Substitutions in a minibinder against an AsnC family transcriptional regulator

Our target is an AsnC family transcriptional regulator from Gammaproteobacteria.

Target sequence: MSGVSAVVLIKAETGLVNELAQQLARLPGVTEVFSVAGRYDLVALVRVRENEDLAEVISHQIRKLEGVIGTETLIAFRVYTKEQLAAVVDVD

Starting binder sequence: SNSERLTRGMLREARRARSEIAQLLQQGDVPRALQVLWMLMLAVEEIPQFATPELKNLLRELLVKIASEEISEEEFDEFFDRIEEIISS

Folding the sequences together gives this model.
């Protein structure tokens, strides 16, 4: 797998969470959207091709959607491959 | 076999994620805990041996509970005990 992935944490206006979730799911690169409780309302899981500016493009487009109060984007820094998982154990 | 090596590798990564997430939740750092869980979810999805509905749904359920701040230490351990059991089976 080649590409960039992120978790986007979204705070939404009351009453717009369900509509916002549907709009998020239609955005390119958004693979799953979860409705959650607590300090955030939605979690979007995002994967795009390596040569795209994921954090800037996706987060910017998400911020434009009606009802988005705030976002926090956390980019994945480690991608596991079969070779990495099958590698020699680092513990005796 | 290659399957056994993948199992040992994935189990190692799941245990590392378990420890990291537990520490981050103890510190109240839910966003970073979710980042670590997401990386494990990606690893599971990329390896057909582990990309089963059972394991994927369990990880999604855990994600929602962590993000909602609705998970006790006991529940967290139960989730990861089950995750590790599935990986090893």
């Amino acid at each position: 797998m080649s590409g960039v992935s992120a978790v986007v944490l979204i705070k939404a206006e009351t009453g717009l969470v369900n509509e916002l979730a549907q709009q998020l799911a239609r955005l390119p690169g958004v693979t799953e959207v979860f409705s959650v409780a607590g300090r955030y309302d939605l979690v979007a899981l995002v994967r795009v091709r390596e040569n795209e500016d994921l954090a800037e493009v996706i987060s910017h487009q998400i911020r434009k959607l009606e009802g988005v109060i705030g976002t926090e984007t956390l980019i994945a820094f480690r991608v596991y491959t079969k070779e990495q998982l099958a590698a020699v154990v680092d513990v005796d | 076999s290659n399957s056994e090596r993948l199992t040992r590798g994935m189990l190692r990564e799941a245990r590392r994620a378990r420890s990291e997430i537990a520490q981050l939740l103890q510190q109240g750092d839910v966003p970073r805990a979710l980042q670590v869980l997401w990386m494990l979810m990606l690893a599971v999805e990329e390896i057909p041996q582990f990309a089963t509905p059972e394991l994927k749904n369990l990880l999604r359920e855990l994600l929602v509970k962590i993000a909602s701040e609705e998970i006790s230490e006991e529940e967290f351990d139960e989730f990861f005990d089950r995750i590790e059991e599935i990986i090893s089976s």

Every structure here is computed, and every effect comes from comparing predicted interfaces rather than from measurement.

1. We begin with S68L, taking the starting binder as our working design. In the binder's third helix, S68 rests against target A37 and hydrogen bonds to its backbone. Grafting S68L onto the working design greatly loosens its predicted grip. The variant cannot be placed reliably on the target, so there are no new contacts to read. Leucine lacks serine's hydroxyl and is probably too bulky this close to a loop backbone.

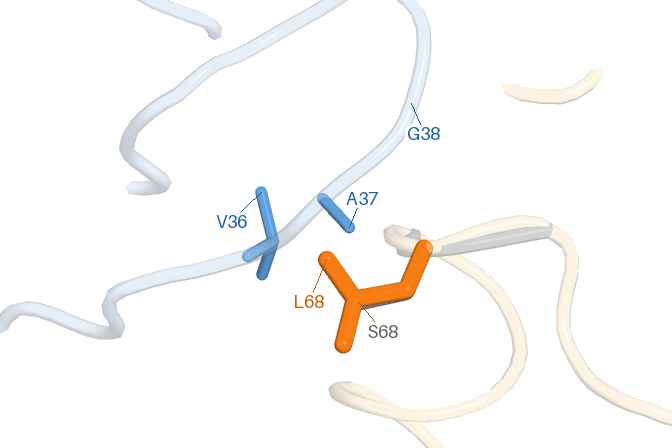
S68L is laid onto the earlier design's pose near target V36, A37 and G38, with the old side chain gray, the new one orange and target residues blue. The close-ups each come from a single predicted structure, whose polar contacts are dashed; a bond that most other predictions lack is treated as absent in the text.

2. Now take R5K in the first helix, where the arginine lies against target A86. With the working design as the baseline, predicted affinity stays about level, and we keep arginine. Lysine touches the same A86, while elsewhere binder E69 gains a salt bridge to target R39. One long, positive side chain seems to serve as well as the other.

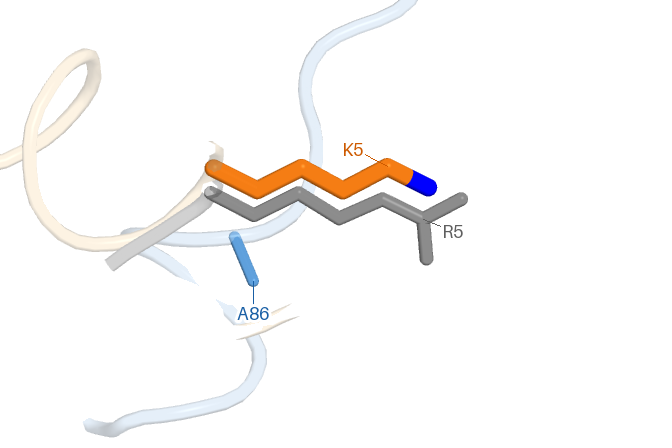
R5K is shown beside target A86.

3. Binder E13, also in the first helix, forms a salt bridge with target R78 and both touches and hydrogen bonds to target Y80. We try E13L, and modelled binding holds roughly steady, so glutamate stays. Leucine gives up those interactions and meets target L85 instead, and the bridge from binder E69 to target R39 appears again. The new contacts may offset the lost ones.

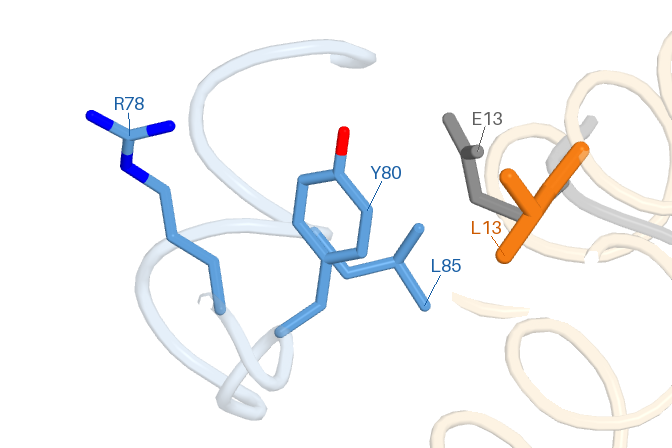
E13L is shown with target R78, Y80 and L85.

4. L34P lies in the second helix, where the leucine leans on L9 in a target strand. In this variant, predicted recognition is far poorer than in the working design, and we set it aside. No dependable binding arrangement emerges. Proline cannot donate a backbone hydrogen bond, so it probably distorts the helix as well as removing a hydrophobic contact.

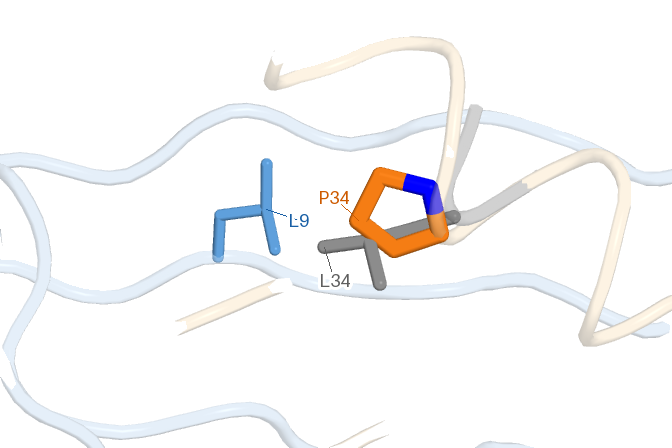
L34P is overlaid on the earlier design's pose beside target L9.

5. A turn further along comes W38F. The tryptophan lies across target strand residues S5, V7, L45 and R47. Grafting on W38F greatly improves the predicted grip, and this becomes the working design. Phenylalanine keeps S5, V7 and L45, leaves R47, and adds A6 and A76. Binder L42 reaches target V79, although binder E13 loses its hydrogen bond to target Y80 and binder A43 loses contact with that tyrosine. The smaller ring likely lets the helix settle more comfortably on this largely nonpolar patch.

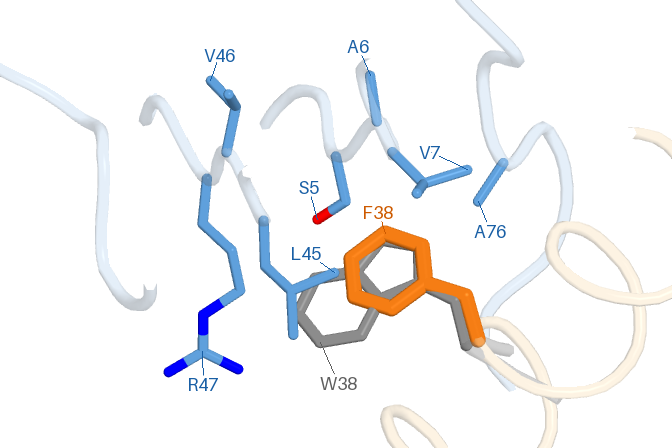
W38F is shown among target S5, A6, V7, L45, R47 and A76.

6. With I47R we move to the loop after the second helix, where the isoleucine nestles against K82 and L85 of a target helix. Relative to the working design, I47R lowers predicted affinity, and we keep isoleucine. Arginine finds no lasting partner. Binder L6 also loses target K82 and A86, and binder L42 loses target V79. A positive charge beside K82, in place of a hydrophobic group, plausibly unsettles this whole corner.

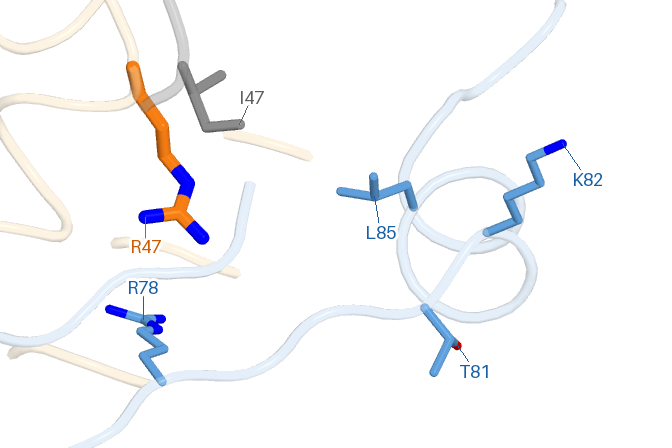
I47R is shown near target R78, T81, K82 and L85.

7. We return to the serine that hydrogen bonds to the backbone of target A37 and try S68Y. Modelled binding drops sharply, so serine stays. Tyrosine touches target V36 and A37 and hydrogen bonds to the backbone of S35 instead, while binder L34 loses target L9. Leucine and tyrosine both fare badly here, which suggests that the site needs a small side chain and that a different hydrogen bond cannot pay for the bulk.

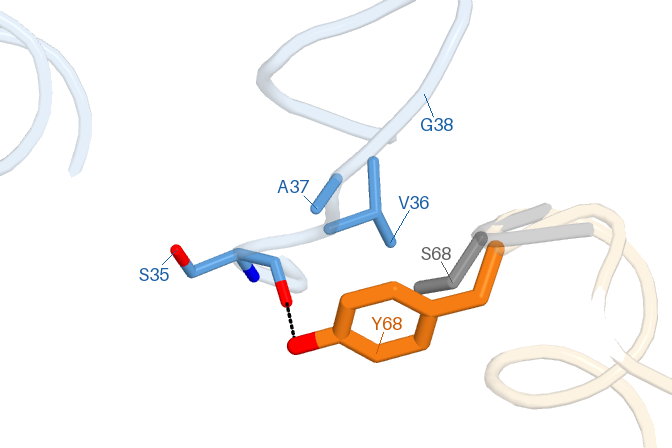
S68Y is shown with target S35, V36, A37 and G38.

8. Next is A43T in the second helix, where the alanine only grazes target V79. In the A43T variant, predicted recognition is improved over the working design, and we carry it forward. Threonine hydrogen bonds to the backbone of target Y80. The likely benefit is that a short polar side chain reaches a loop backbone that alanine's methyl group could not engage.

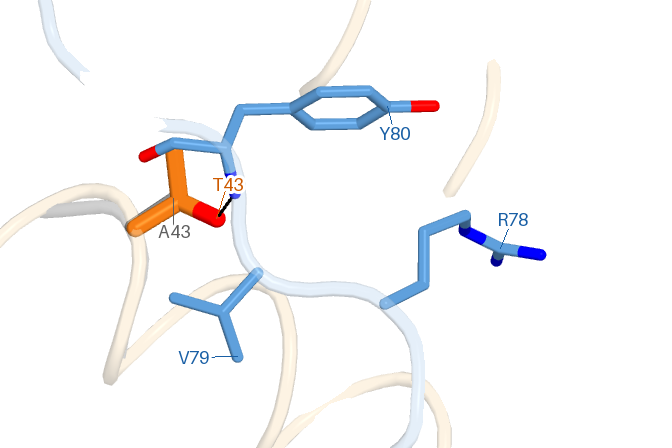
A43T is shown beside target R78, V79 and Y80.

9. Near the start of the binder we make N2E, replacing an asparagine that just brushes target K82 and A86. Grafting it on leaves the predicted grip essentially unchanged, and we do not keep it. The glutamate does form a salt bridge with K82. At a helix end, which is probably mobile and exposed to water, such a pair may be worth little.

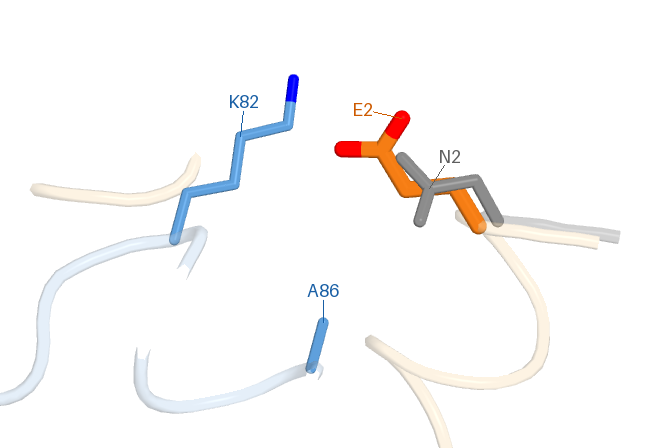
N2E is shown with target K82 and A86.

10. Consider R60Y in the third helix. The arginine lies against target E32 and F34 and forms a salt bridge with E32. Against the working design, predicted affinity remains near baseline, so arginine stays. Tyrosine touches both residues and hydrogen bonds to E32. Binder F38 and L63 gain contact with target R47 and L45 respectively, while binder R16 loses a hydrogen bond to target Y80. Either side chain can apparently cover F34 and offer E32 a polar partner.

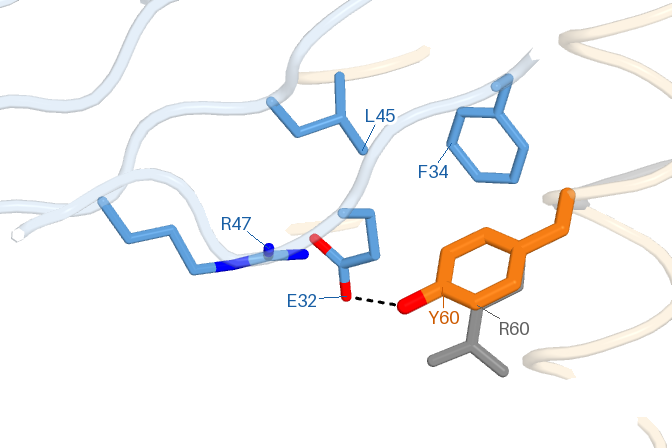
R60Y is shown with target E32, F34, L45 and R47.

11. Binder E13 now rests against target Y80 and L85, and we try E13R. Modelled binding drops, and we retain glutamate. Arginine keeps both contacts, but binder E20 loses its salt bridge to target R78 and binder Q35 loses target F77. Since leucine was tolerated earlier, the trouble is probably the added positive charge, close to binder R12 and R16 and not far from target R78.

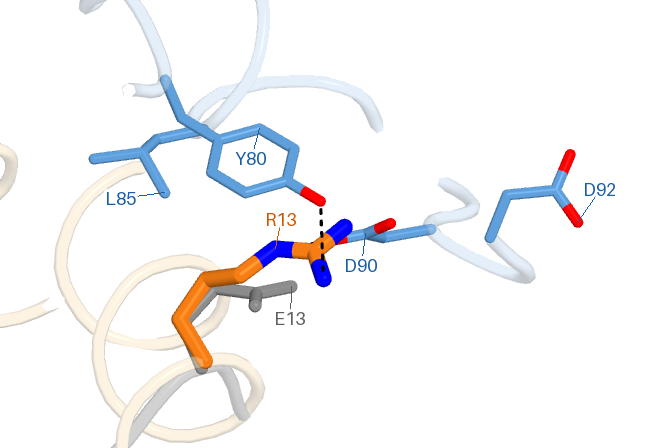
E13R is shown with target Y80, L85, D90 and D92.

12. F38W puts tryptophan back where phenylalanine touches target S5, A6, V7, L45 and A76. In this variant, predicted recognition is poorer than in the working design, so phenylalanine remains. The larger ring trades A76 for R47 and keeps the rest. This agrees with the earlier comparison and again suggests that tryptophan is too large to fit well.

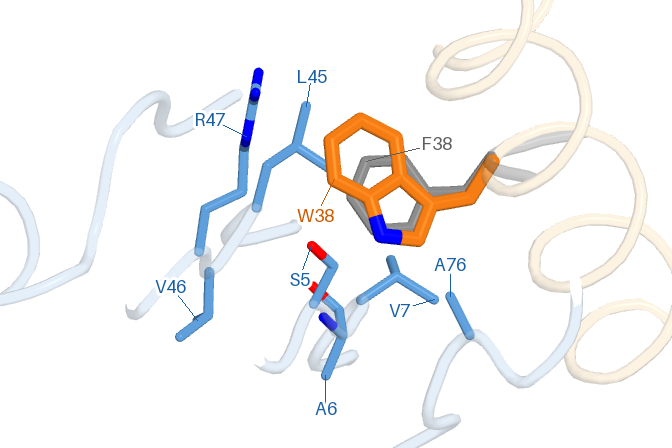
F38W is shown among target S5, A6, V7, L45, R47 and A76.

13. Next door is M39L, at a methionine that stretches along target loop residues A76, F77 and R78. Grafting on M39L greatly loosens the predicted grip, and we discard it. Leucine keeps A76 and R78 but misses F77. Binder Q35 loses F77 too, binder R16 loses its hydrogen bond to target Y80, and binder E20 its bridge to R78. New contacts from binder E46 and L63 to target R47 and L45 do not compensate. Methionine's flexible, unbranched chain probably follows this loop in a way that leucine cannot.

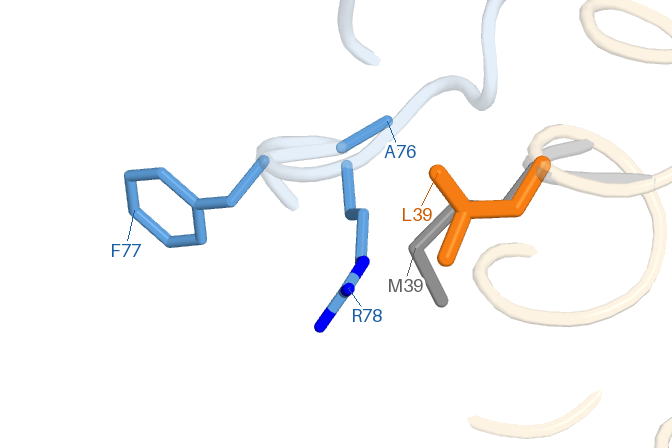
M39L is shown against target A76, F77 and R78.

14. At the end of the second helix we make E46N. The glutamate here has only glancing contact with target V79 and Y80. With the working design as the baseline, E46N raises predicted affinity, and we adopt it. Asparagine hydrogen bonds to the backbone of Y80, and binder M39 gains target V79, though binder L42 loses target S5. As with threonine at 43, a short, neutral, polar group seems well suited to this backbone.

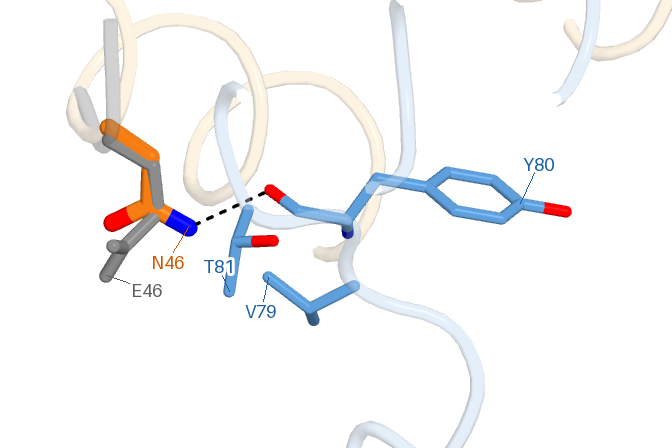
E46N is shown beside target V79, Y80 and T81.

15. We try F38V at the phenylalanine that spans target S5, A6, V7, L45 and A76. Modelled binding holds about steady, and phenylalanine stays. Valine reaches only V7 and L45. Binder R16 also loses its hydrogen bond to target Y80, and binder L42 and R60 lose contact with target R47 and E32 respectively. The contacts do not explain why this costs so little, but the position seems to accept less bulk more readily than more.

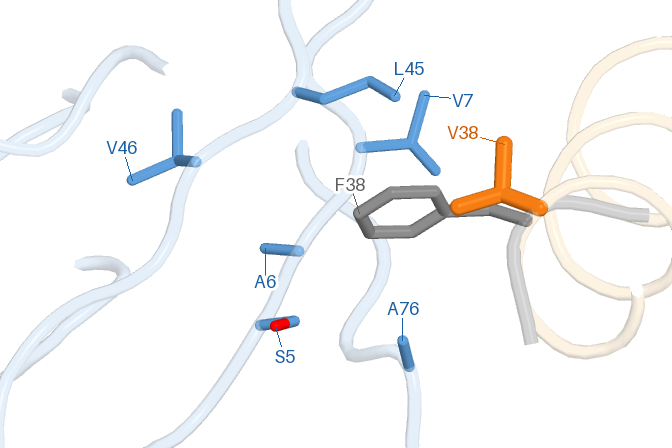
F38V is shown among target S5, A6, V7, L45 and A76.

16. Back in the first helix, R8W replaces an arginine that scarcely reaches target V89. In this variant, predicted recognition is about equal to that of the working design, and we leave it behind. Tryptophan does settle against V89. A hydrophobic contact near the end of the target chain, probably at the rim of the interface, appears to add little.

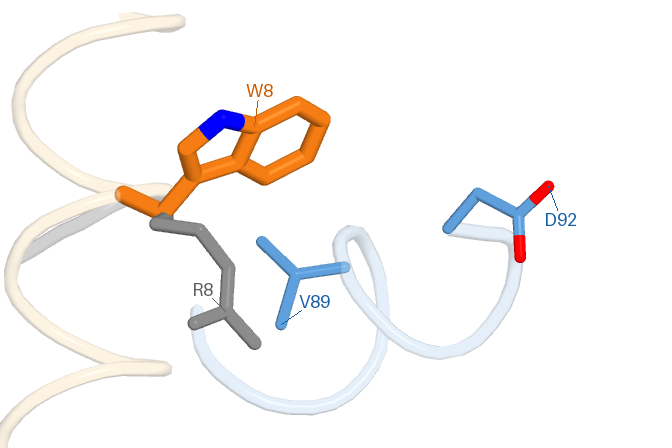
R8W is shown with target V89 and D92.

17. Binder R5 now forms a salt bridge with target D90, and our substitution is R5Y. Grafting it on leaves the predicted grip much as it was, so we keep arginine. Tyrosine merely skims target A86, and binder R12 loses its hydrogen bond to the backbone of target V88. Taken with the lysine variant, this suggests that little depends on the side chain at position 5.

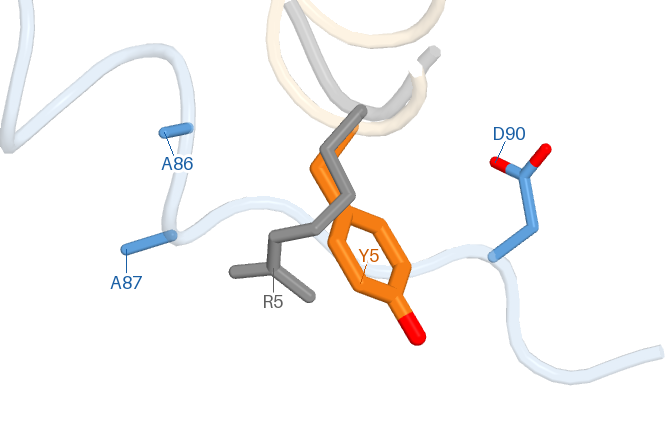
R5Y is shown near target A86, A87 and D90.

18. Further along that helix is M10H, at a methionine that sits against target L85. Compared with the working design, M10H greatly lowers predicted affinity, and methionine stays. Histidine meets target Q84 instead, and the binder shifts on the target. Binder R5, L6 and R12 lose their links to target D90, K82 and V88 respectively, although binder F38 and L63 gain target R47 and L45. A polar ring is probably a poor partner for L85, and it may dislodge the first helix.

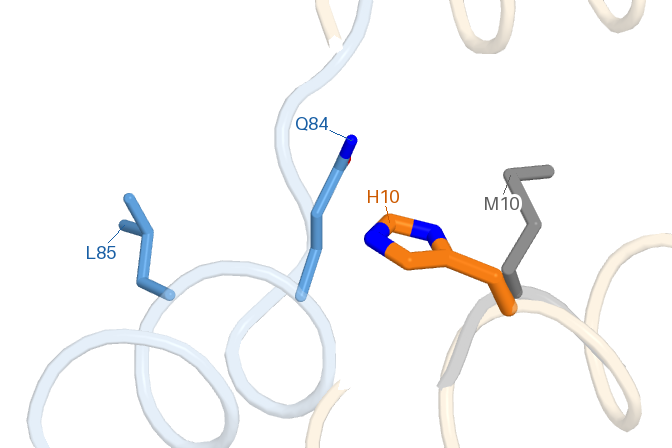
M10H is shown with target Q84 and L85.

19. Binder R12 touches target V88 and D92 and hydrogen bonds to the V88 backbone. We try R12W, and modelled binding holds roughly steady, so the working design stands. Tryptophan gives up the hydrogen bond and D92, lying against target Y80 and V88 instead. The added hydrophobic contact may roughly balance the polar interactions it replaces.

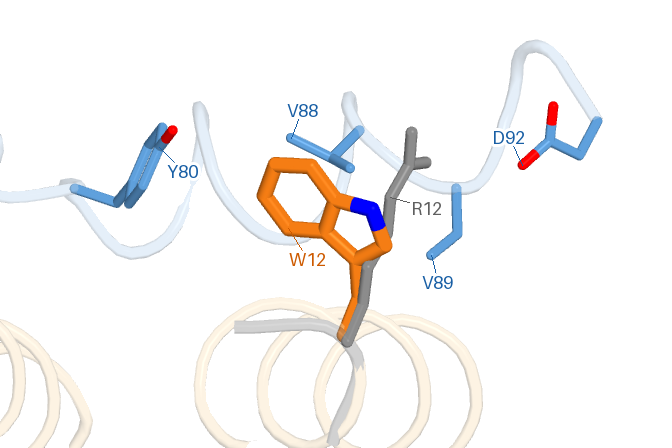
R12W is shown with target Y80, V88, V89 and D92.

The best design overall is variant 14, which carries W38F, A43T and E46N. Its interface is predicted with confidence, and its computed binding is far better than that of the starting binder.

Final binder sequence: SNSERLTRGMLREARRARSEIAQLLQQGDVPRALQVLFMLMLTVENIPQFATPELKNLLRELLVKIASEEISEEEFDEFFDRIEEIISS

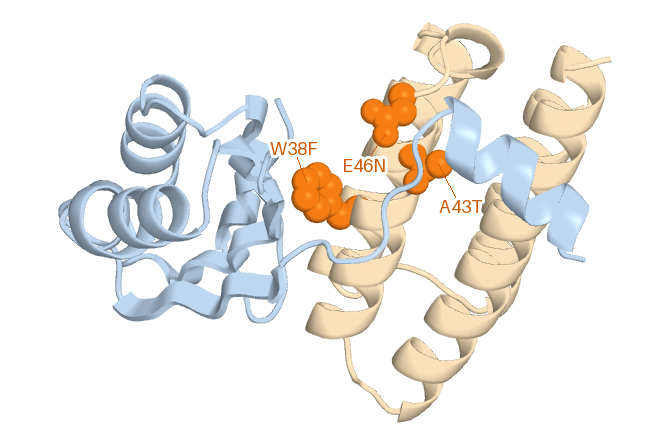
The whole final complex is shown with the target pale blue, the binder pale orange and the side chains that differ from the start as orange spheres.

So what does this target want from a binder? The predictions favor a hydrophobic second helix laid across the target's strands and the loop from A76 to Y80. At binder position 38, facing target V7 and L45, they favor phenylalanine, tolerate valine and disfavor tryptophan. At 39 they favor flexible methionine over branched leucine, and at 34 leucine over proline. At 43 and 46 they favor short, neutral, polar side chains, threonine and asparagine, that hydrogen bond to the backbone of target Y80.

On either side of that helix, the predictions favor hydrophobic M10 and I47 against target L85, and a small serine at 68 against the backbone of target A37. They are largely indifferent to the substitutions tried at binder positions 2, 5, 8, 12 and 60, where a new salt bridge or aromatic contact brings no clear gain. The things to avoid, by these predictions, are bulk at 68, proline at 34, histidine at 10, and arginine at 13 or 47, near the target's own positively charged R78 and K82.